# A nanobody against a Clostridium JAB domain-containing protein

The target, a JAB domain-containing protein from Clostridium: MTYKYIKPFYVNFDKEILVAITLDSKNYVTSISIVSIGTINTLHTTPVEVFKTAIITNSISILLVHNHPSGDPTPSKTDIEETLRFVESGELLGIKLLDHIILGDNTFFSFKKNNII

The starting nanobody (VHH): QVQLVESGGGLVQAGGSLRLSCAASGRDFVTIISGWFRQAPGKERESVAAIYHGDGYTHYADSVKGRFTISRDNSKNTVYLQMNSLKPEDTAVYYCAAFVIRPGRAGELENYWGQGTQVTVSS

Backbone model:
Amino acid sequence: MTYKYIKPFYVNFDKEILVAITLDSKNYVTSISIVSIGTINTLHTTPVEVFKTAIITNSISILLVHNHPSGDPTPSKTDIEETLRFVESGELLGIKLLDHIILGDNTFFSFKKNNII
Amino acid sequence: QVQLVESGGGLVQAGGSLRLSCAASGRDFVTIISGWFRQAPGKERESVAAIYHGDGYTHYADSVKGRFTISRDNSKNTVYLQMNSLKPEDTAVYYCAAFVIRPGRAGELENYWGQGTQVTVSS
Repeated sequence: MTYKYIKPFYVNFDKEILVAITLDSKNYVTSISIVSIGTINTLHTTPVEVFKTAIITNSISILLVHNHPSGDPTPSKTDIEETLRFVESGELLGIKLLDHIILGDNTFFSFKKNNII
Repeated sequence: QVQLVESGGGLVQAGGSLRLSCAASGRDFVTIISGWFRQAPGKERESVAAIYHGDGYTHYADSVKGRFTISRDNSKNTVYLQMNSLKPEDTAVYYCAAFVIRPGRAGELENYWGQGTQVTVSS
């Protein structure tokens, strides 16, 4: 079954918005929060900012979703490097990063599906 | 599966108000983002407003900012668009959409669209 992401949300946003979705041991969502809103990439987001909601909610996993205002979901080198740091941080914390999704214009990039994580 | 149903459209005079509703039904999903979109005859569909369900952060198209308000009622699983100070240029079919996650199938992200409701603003 194939699904398409909502294009117009991200065409109208002039900022990158990074969202964290935290999950419990039964894979139910425990929280949805905006981790970062910026005019620049997510490089300035620390592991603390990414994982604190998961810790507070006793979650065991996290999903990251963000947009590129350009509409091109291709990750930058920085996106890749920071995502790999979040994977490592999650392994140390026992809170697995399940995937990182970048939303673009009528398409998306999944780090998991592209075997980066 | 998730089903979105819009209601509240109709004919209104310029300067008037309408409130659109979008009811979501289905099982085993959590909505991340809801939005309202519109399409006028001969034009491409455009975004109008969006709401992030966790923090309640909202975003509006410049053309409706200050006149339209998106909101949600968690108890009814419904998203609203309050449309004030309506103009003939707001005439369009309005669609709601939702970006959801299914907790039991981690990593699967889905988006759904309603069938649309007509809004006509007469001068």

The site is largely hydrophobic. The binder's CDR2 lies against target F13, I17, V19, I34 and I37, while CDR1 meets target F9, Y10, I21 and V29. CDR3 reaches target Y5, Y28, I101 and L103, and framework residues lean on target P8, F9 and N12. Numbering runs sequentially along each chain, with no antibody scheme.

All structures and binding effects here are computed by a model, and none is measured. Each step makes one or more replacements in the working design, the best one so far, and is compared with it.

## CDR1, the CDR2 turn and the end of CDR3

Step 1 combines G35->L in CDR1, G54->V in CDR2 and N111->D in CDR3, and scores below the starting design. The two glycines originally just graze target F9 and I32, respectively, and binder N111 rests on target Y5. The variant has no reliable placement, so the added bulk and the new charge cannot be judged separately.

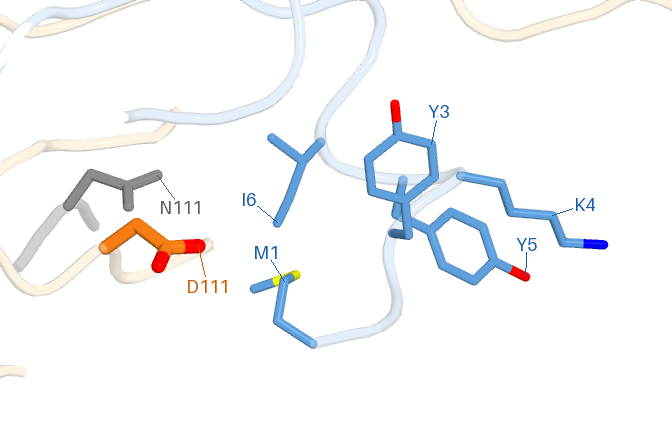
N111->D near target Y3, K4, Y5 and I6, with the old side chain gray, the new one orange and target residues blue. Each close-up shows one of several predicted models, with close polar atoms joined by dashes; the text follows the consensus of the predictions, so the two can differ.

Step 2, I33->R in CDR1, scores about level with the start. The isoleucine lies against target F9 and Y10. Arginine keeps F9, gives up Y10 and hydrogen-bonds to the F9 backbone, which looks like an even trade. It is not carried forward.

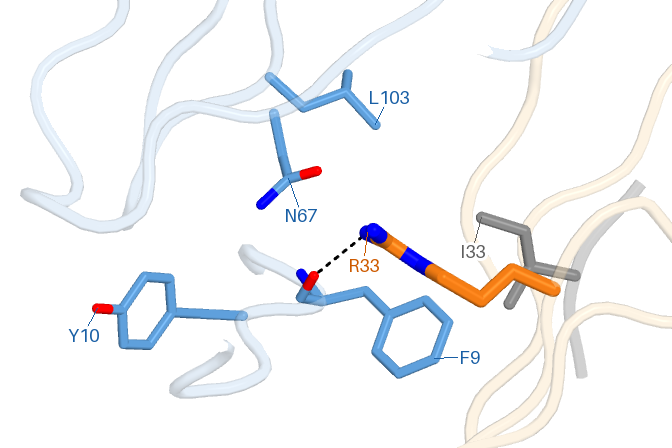
I33->R beside target F9, Y10, N67 and L103.

For step 3, S34->Y in CDR1 with N111->K, the predicted effect is strongly negative. A large ring replaces a serine that only brushes target F9, and a positive charge replaces the amide on target Y5. No convincing complex emerges, and either could be responsible.

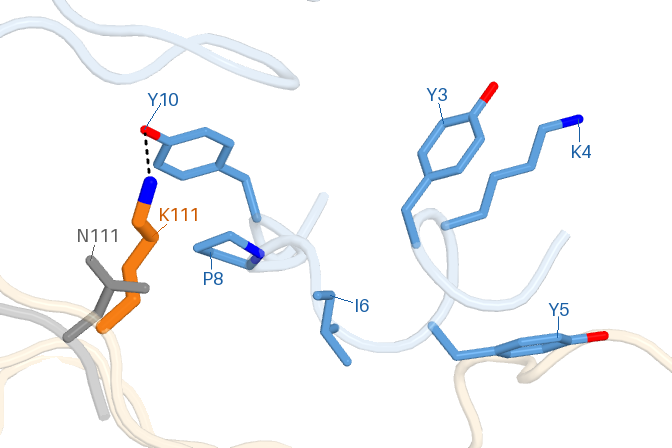
N111->K near target K4, Y5, I6 and P8.

G54->D alone, in step 4, scores far below the start. The glycine sits at the edge of contact with target I32, and with aspartate there the model cannot place the binder confidently. The CDR2 turn may need glycine's small size or backbone freedom, and a carboxylate is a poor neighbour for isoleucine.

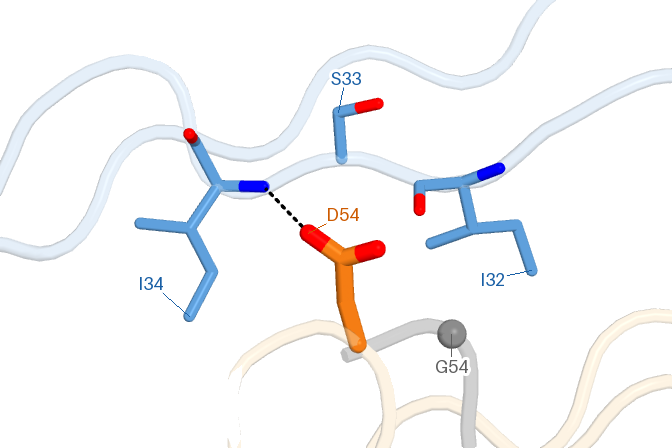
G54->D next to target I32, S33 and I34.

Step 5 pairs G54->S with L109->D in CDR3, and the predicted effect is again strongly negative, with no dependable pose. Binder L109 normally lies on target I101, where a charge would probably be costly to bury, but the serine near target I32 may contribute too. The start remains the working design.

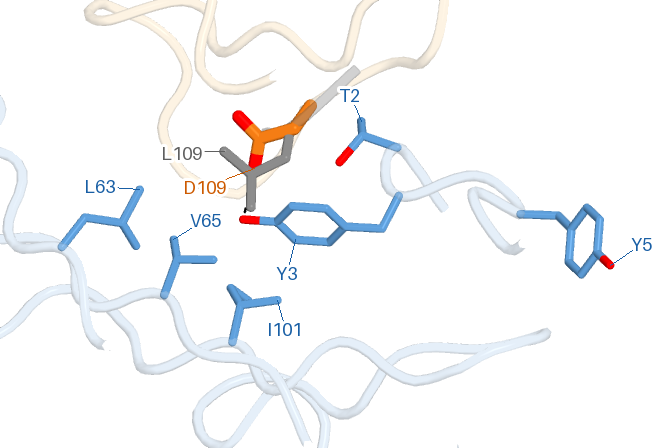
L109->D among target Y3, Y5, L63, V65 and I101.

## The surfaces around target F9, F13 and I32

Step 6 makes I32->V in CDR1 and H59->L in CDR2, and scores far above the start. The shorter valine keeps target I21 and adds target I32. Histidine touched target F13, and leucine extends that to target K15 and I17.

The neighbours adjust as well. Binder S47, A50 and F99 pick up target F13, V11 and V65, respectively, while binder V30 leaves target V29 and binder Y52 leaves target F13. A closer hydrophobic fit is a reasonable inference, though neither replacement can take the credit alone. Both enter the working design.

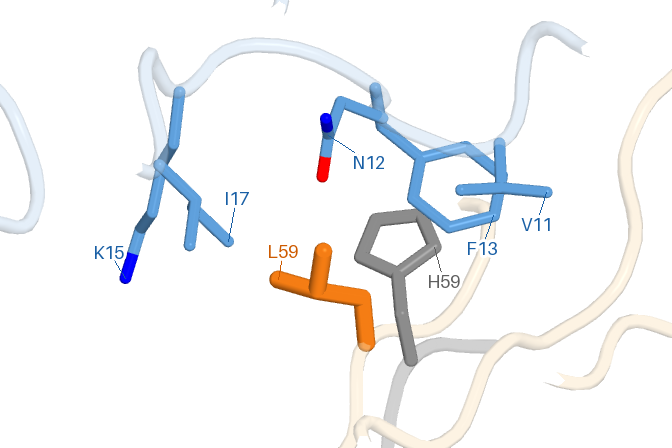
H59->L facing target F13, K15 and I17.

Step 7 brings L59->K together with I101->M and L109->G in CDR3. It scores far below the working design and yields no trustworthy pose. Several nonpolar contacts are disturbed at once: binder L59 on the target F13 patch, binder I101 on target V29, and binder L109, which now lies on target Y3, I6 and L63.

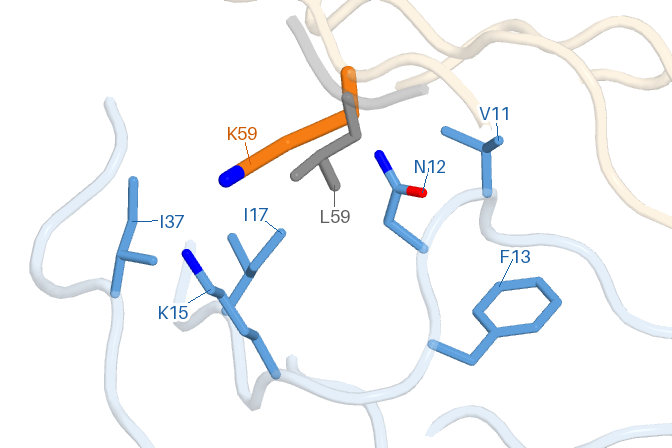
L59->K near target F13, K15 and I17.

The predicted effect of step 8, A50->P in CDR2, is negative. Alanine touches target V11, whereas proline meets target F9 and F13. Binder V30 regains target V29, but binder F37, S47 and L109 lose target Y10, F13 and Y3, respectively. Proline's rigid ring and missing backbone NH may distort the binder strand that supports these contacts.

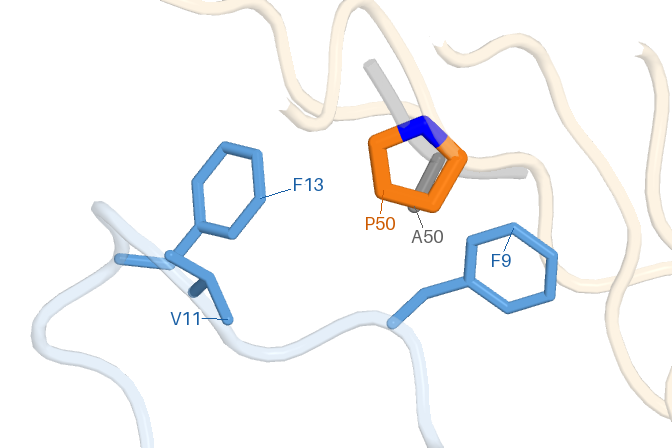
A50->P beside target F9, V11 and F13.

Step 9 repeats G54->D on the current working design, and it scores far below. Once more, a light touch on target I32 gives way to an uncertain pose, so the step 6 replacements do not make aspartate acceptable here.

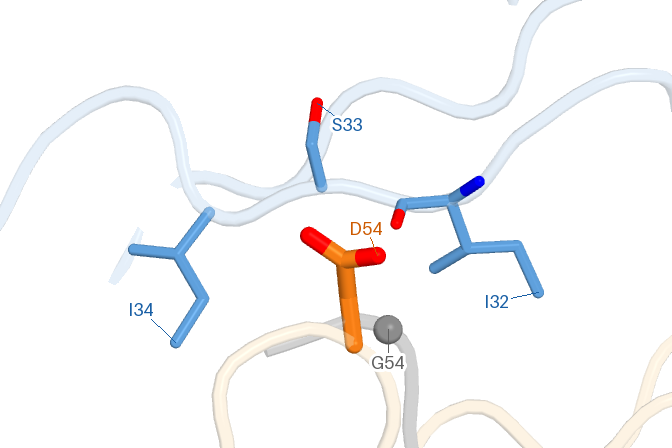
G54->D alongside target I32, S33 and I34.

With G54->Y and L109->I, step 10 has a negative predicted effect. The tyrosine settles on target I32, and the isoleucine keeps target L63 while exchanging target Y3 and I6 for target I101. Target I21 passes from binder V32 to binder I101. The new contacts are chemically sensible and do not clearly explain the loss.

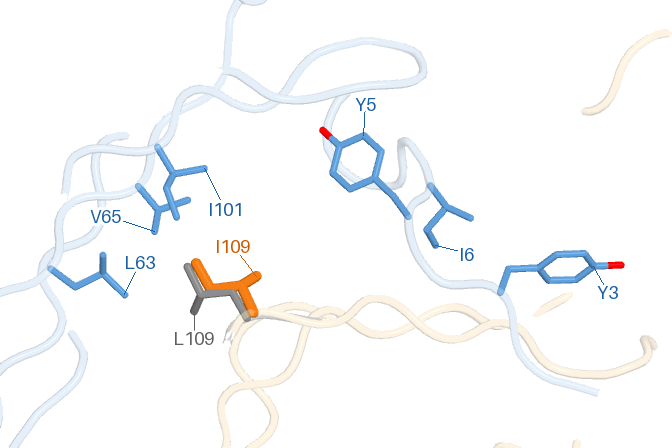
L109->I among target Y3, I6, L63 and I101.

Step 11, A97->M at the base of CDR3, leaves the score essentially unchanged. Alanine rests on target F9, while the longer methionine reaches target Y10 in a shifted pose. Binder I33 loses target F9, binder F37 loses target Y10, and binder A50 moves from target V11 to F13. The bulk seems to redistribute packing without improving it, so alanine stays.

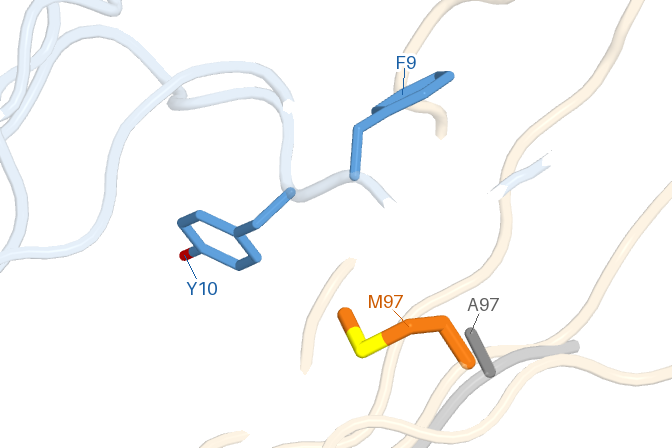
A97->M against target F9 and Y10.

## CDR2 and the target loop around N27

Step 12 combines Y57->F in CDR2 with I101->D and L109->K, and scores far below the working design. The pose shifts, and the phenylalanine keeps target I34 and I37 but loses I17. The aspartate hydrogen-bonds to the backbone of target V29, where isoleucine made a nonpolar contact. The lysine abandons target Y3, I6 and L63 for T2, V29 and a bond to the N27 backbone. These polar bonds apparently cannot repay the lost packing.

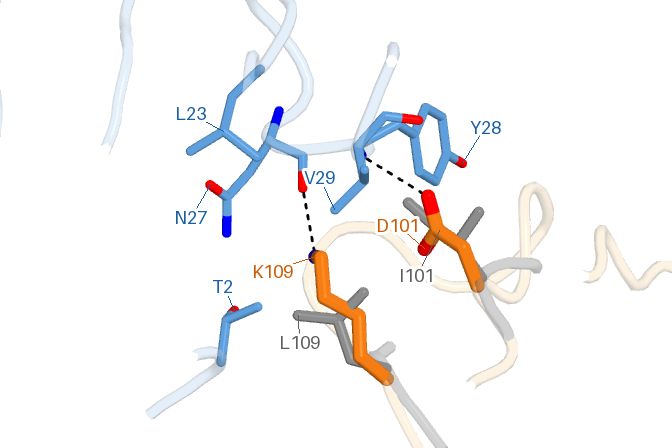
L109->K and I101->D near target T2, N27 and V29, with the old binder laid onto the new pose.

In step 13, G54->W and D55->Y in CDR2 come with G104->D in CDR3, and the predicted effect is strongly negative. The binder docks differently, with tryptophan spread over target V19, I21, I32 and V65. Binder D55 had lain on target S33 and I34 and bonded to the I34 backbone, but tyrosine moves to target F13 and I17. Position 104 loses its backbone bond to target N27. The extra aromatic contact may not compensate for losing those anchors.

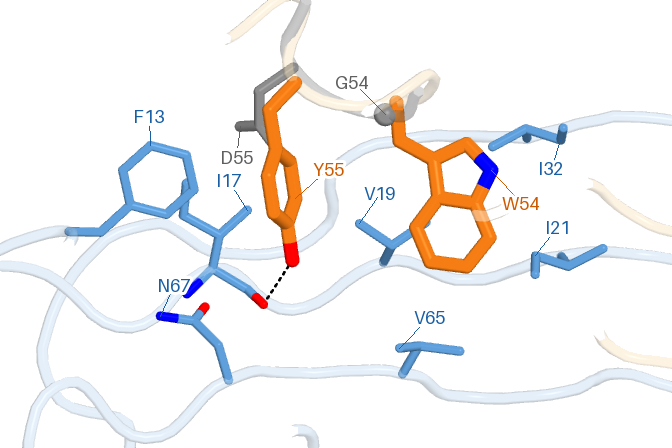
D55->Y and G54->W near target F13, I17, V19, I21, I32 and V65, with the old binder laid onto the new pose.

L59->T, in step 14, scores about the same as the working design. Threonine holds target F13 but falls short of K15 and I17. Elsewhere, binder W113 gains a bond to the backbone of target K7 as binder N111 loses contact with that residue. Leucine is retained, although its longer reach appears dispensable.

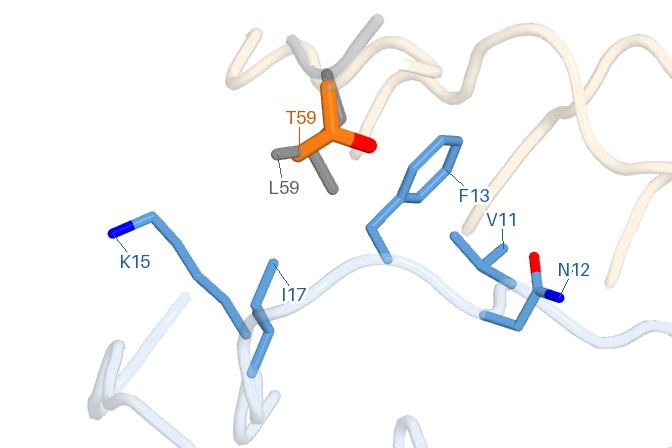
L59->T beside target F13, K15 and I17.

## CDR3 and the target's N-terminal segment

Step 15 makes F99->L in CDR3 and scores above the working design. Phenylalanine presses on target F9, V65 and L103, whereas leucine only skims V65 and L103. Binder V30 recovers target V29, while binder L109 and N111 lose target Y3 and K7, respectively. The contacts offer no clear reason for the gain, though the ring may have been crowding the interface. L99 joins the working design.

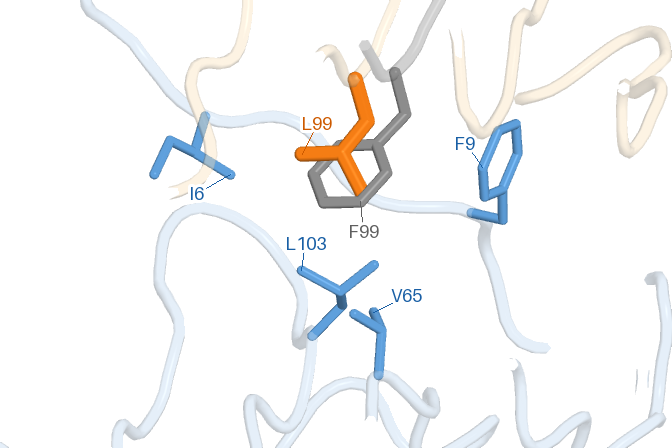
F99->L near target F9, V65 and L103.

The predicted effect of L109->N, step 16, is strongly negative. Leucine by now sits among target L63, V65 and I101, and asparagine keeps only I101. New contacts elsewhere, including binder A106 on target L98, do not rescue it. This single replacement suggests that the patch needs a well-fitting nonpolar side chain, consistent with the earlier losses involving position 109.

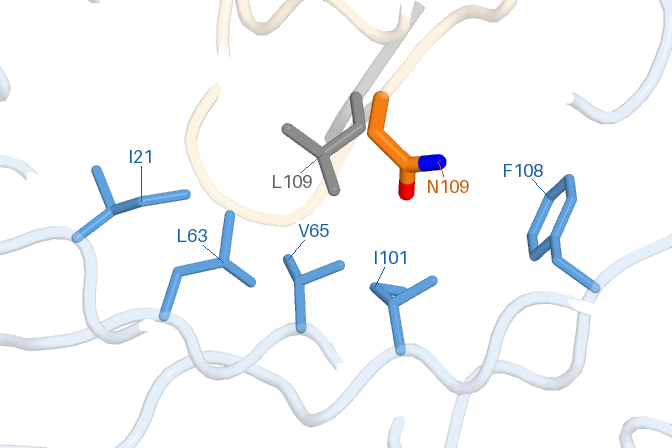
L109->N among target L63, V65 and I101.

Step 17, G54->D with N111->A, scores far below the working design. This time the aspartate is modelled against target I32 and S33, and neighbouring binder D55 loses S33. Alanine touches target Y5 and I6 but lacks asparagine's hydrogen bond to the Y5 backbone. Since G54->D was very costly by itself, the alanine's share is unknown.

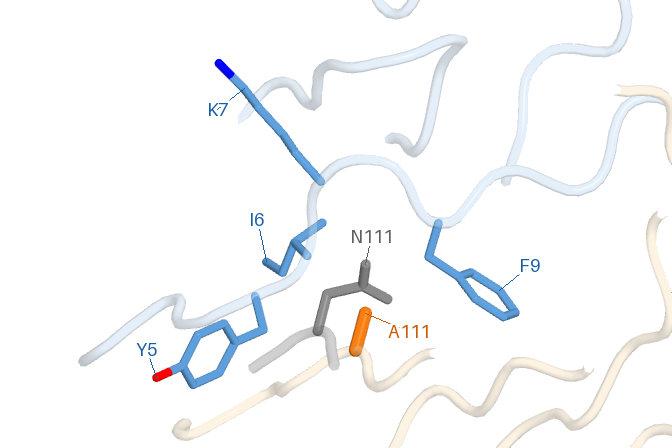
N111->A near target Y5, I6 and K7.

Step 18 makes I101->V, G107->P and E110->S, all in CDR3, and the predicted effect is positive. Valine keeps target V29 and adds target I21. Where glycine hardly reached target L63 and L98, proline nestles against target M1, L23, N27 and L98, with a backbone bond to target T2. Serine bonds to the backbone of target K4, whereas glutamate had no stable partner.

Binder G104 and R105 also gain backbone bonds to target N27, and binder S47 bonds to the target N12 backbone, although binder L109 loses target L63. Proline may steady the loop against the target's N-terminal segment, but the three contributions are not separated. All three are kept.

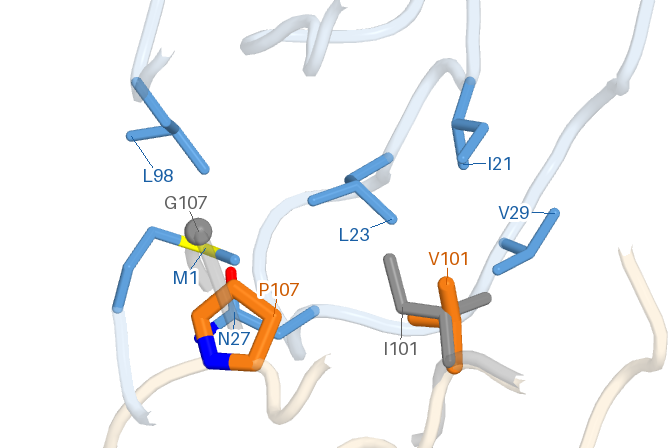
G107->P and I101->V near target M1, I21, L23, N27, V29 and L98, with the old binder laid onto the new pose.

## The whole interface

The best design overall comes from step 18 and carries I32->V, H59->L, F99->L, I101->V, G107->P and E110->S. It scores far above the start, and its predicted interface is confident.

Its sequence: QVQLVESGGGLVQAGGSLRLSCAASGRDFVTVISGWFRQAPGKERESVAAIYHGDGYTLYADSVKGRFTISRDNSKNTVYLQMNSLKPEDTAVYYCAALVVRPGRAPELSNYWGQGTQVTVSS

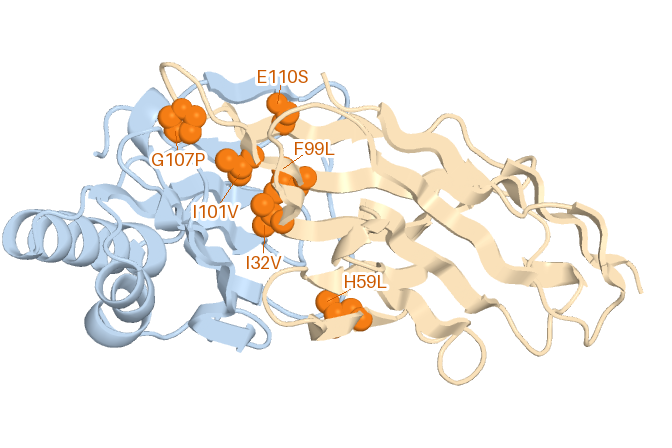
The final complex, with the target pale blue, the binder pale orange and side chains that differ from the start as orange spheres.

## What this target wants

The predictions favor compact nonpolar side chains on the target's hydrophobic surface: binder V32 on target I21 and I32, binder V101 on target I21 and V29, and leucine over phenylalanine at binder 99. Binder L109 is worth keeping against target I101, and binder 59 can meet target F13 with leucine or threonine. In CDR2, binder Y52 and Y57 cover the patch around target I17 and I34, while binder D55 bonds to the I34 backbone.

In CDR3, the favored arrangement follows the target's main chain. Binder P107, L109, S110 and N111 hydrogen-bond along the backbone of target T2, K4 and K7. Binder E108 forms a salt bridge with target K4, and binder G104 and R105 hold target N27.

The predictions argue against aspartate at binder 54, asparagine at 109 and proline at 50. Every design that replaces G54 or L109 scores lower, although most also carry other replacements. Longer side chains at binder 33 and 97 are tolerated without benefit, so on this surface fit appears to matter more than bulk.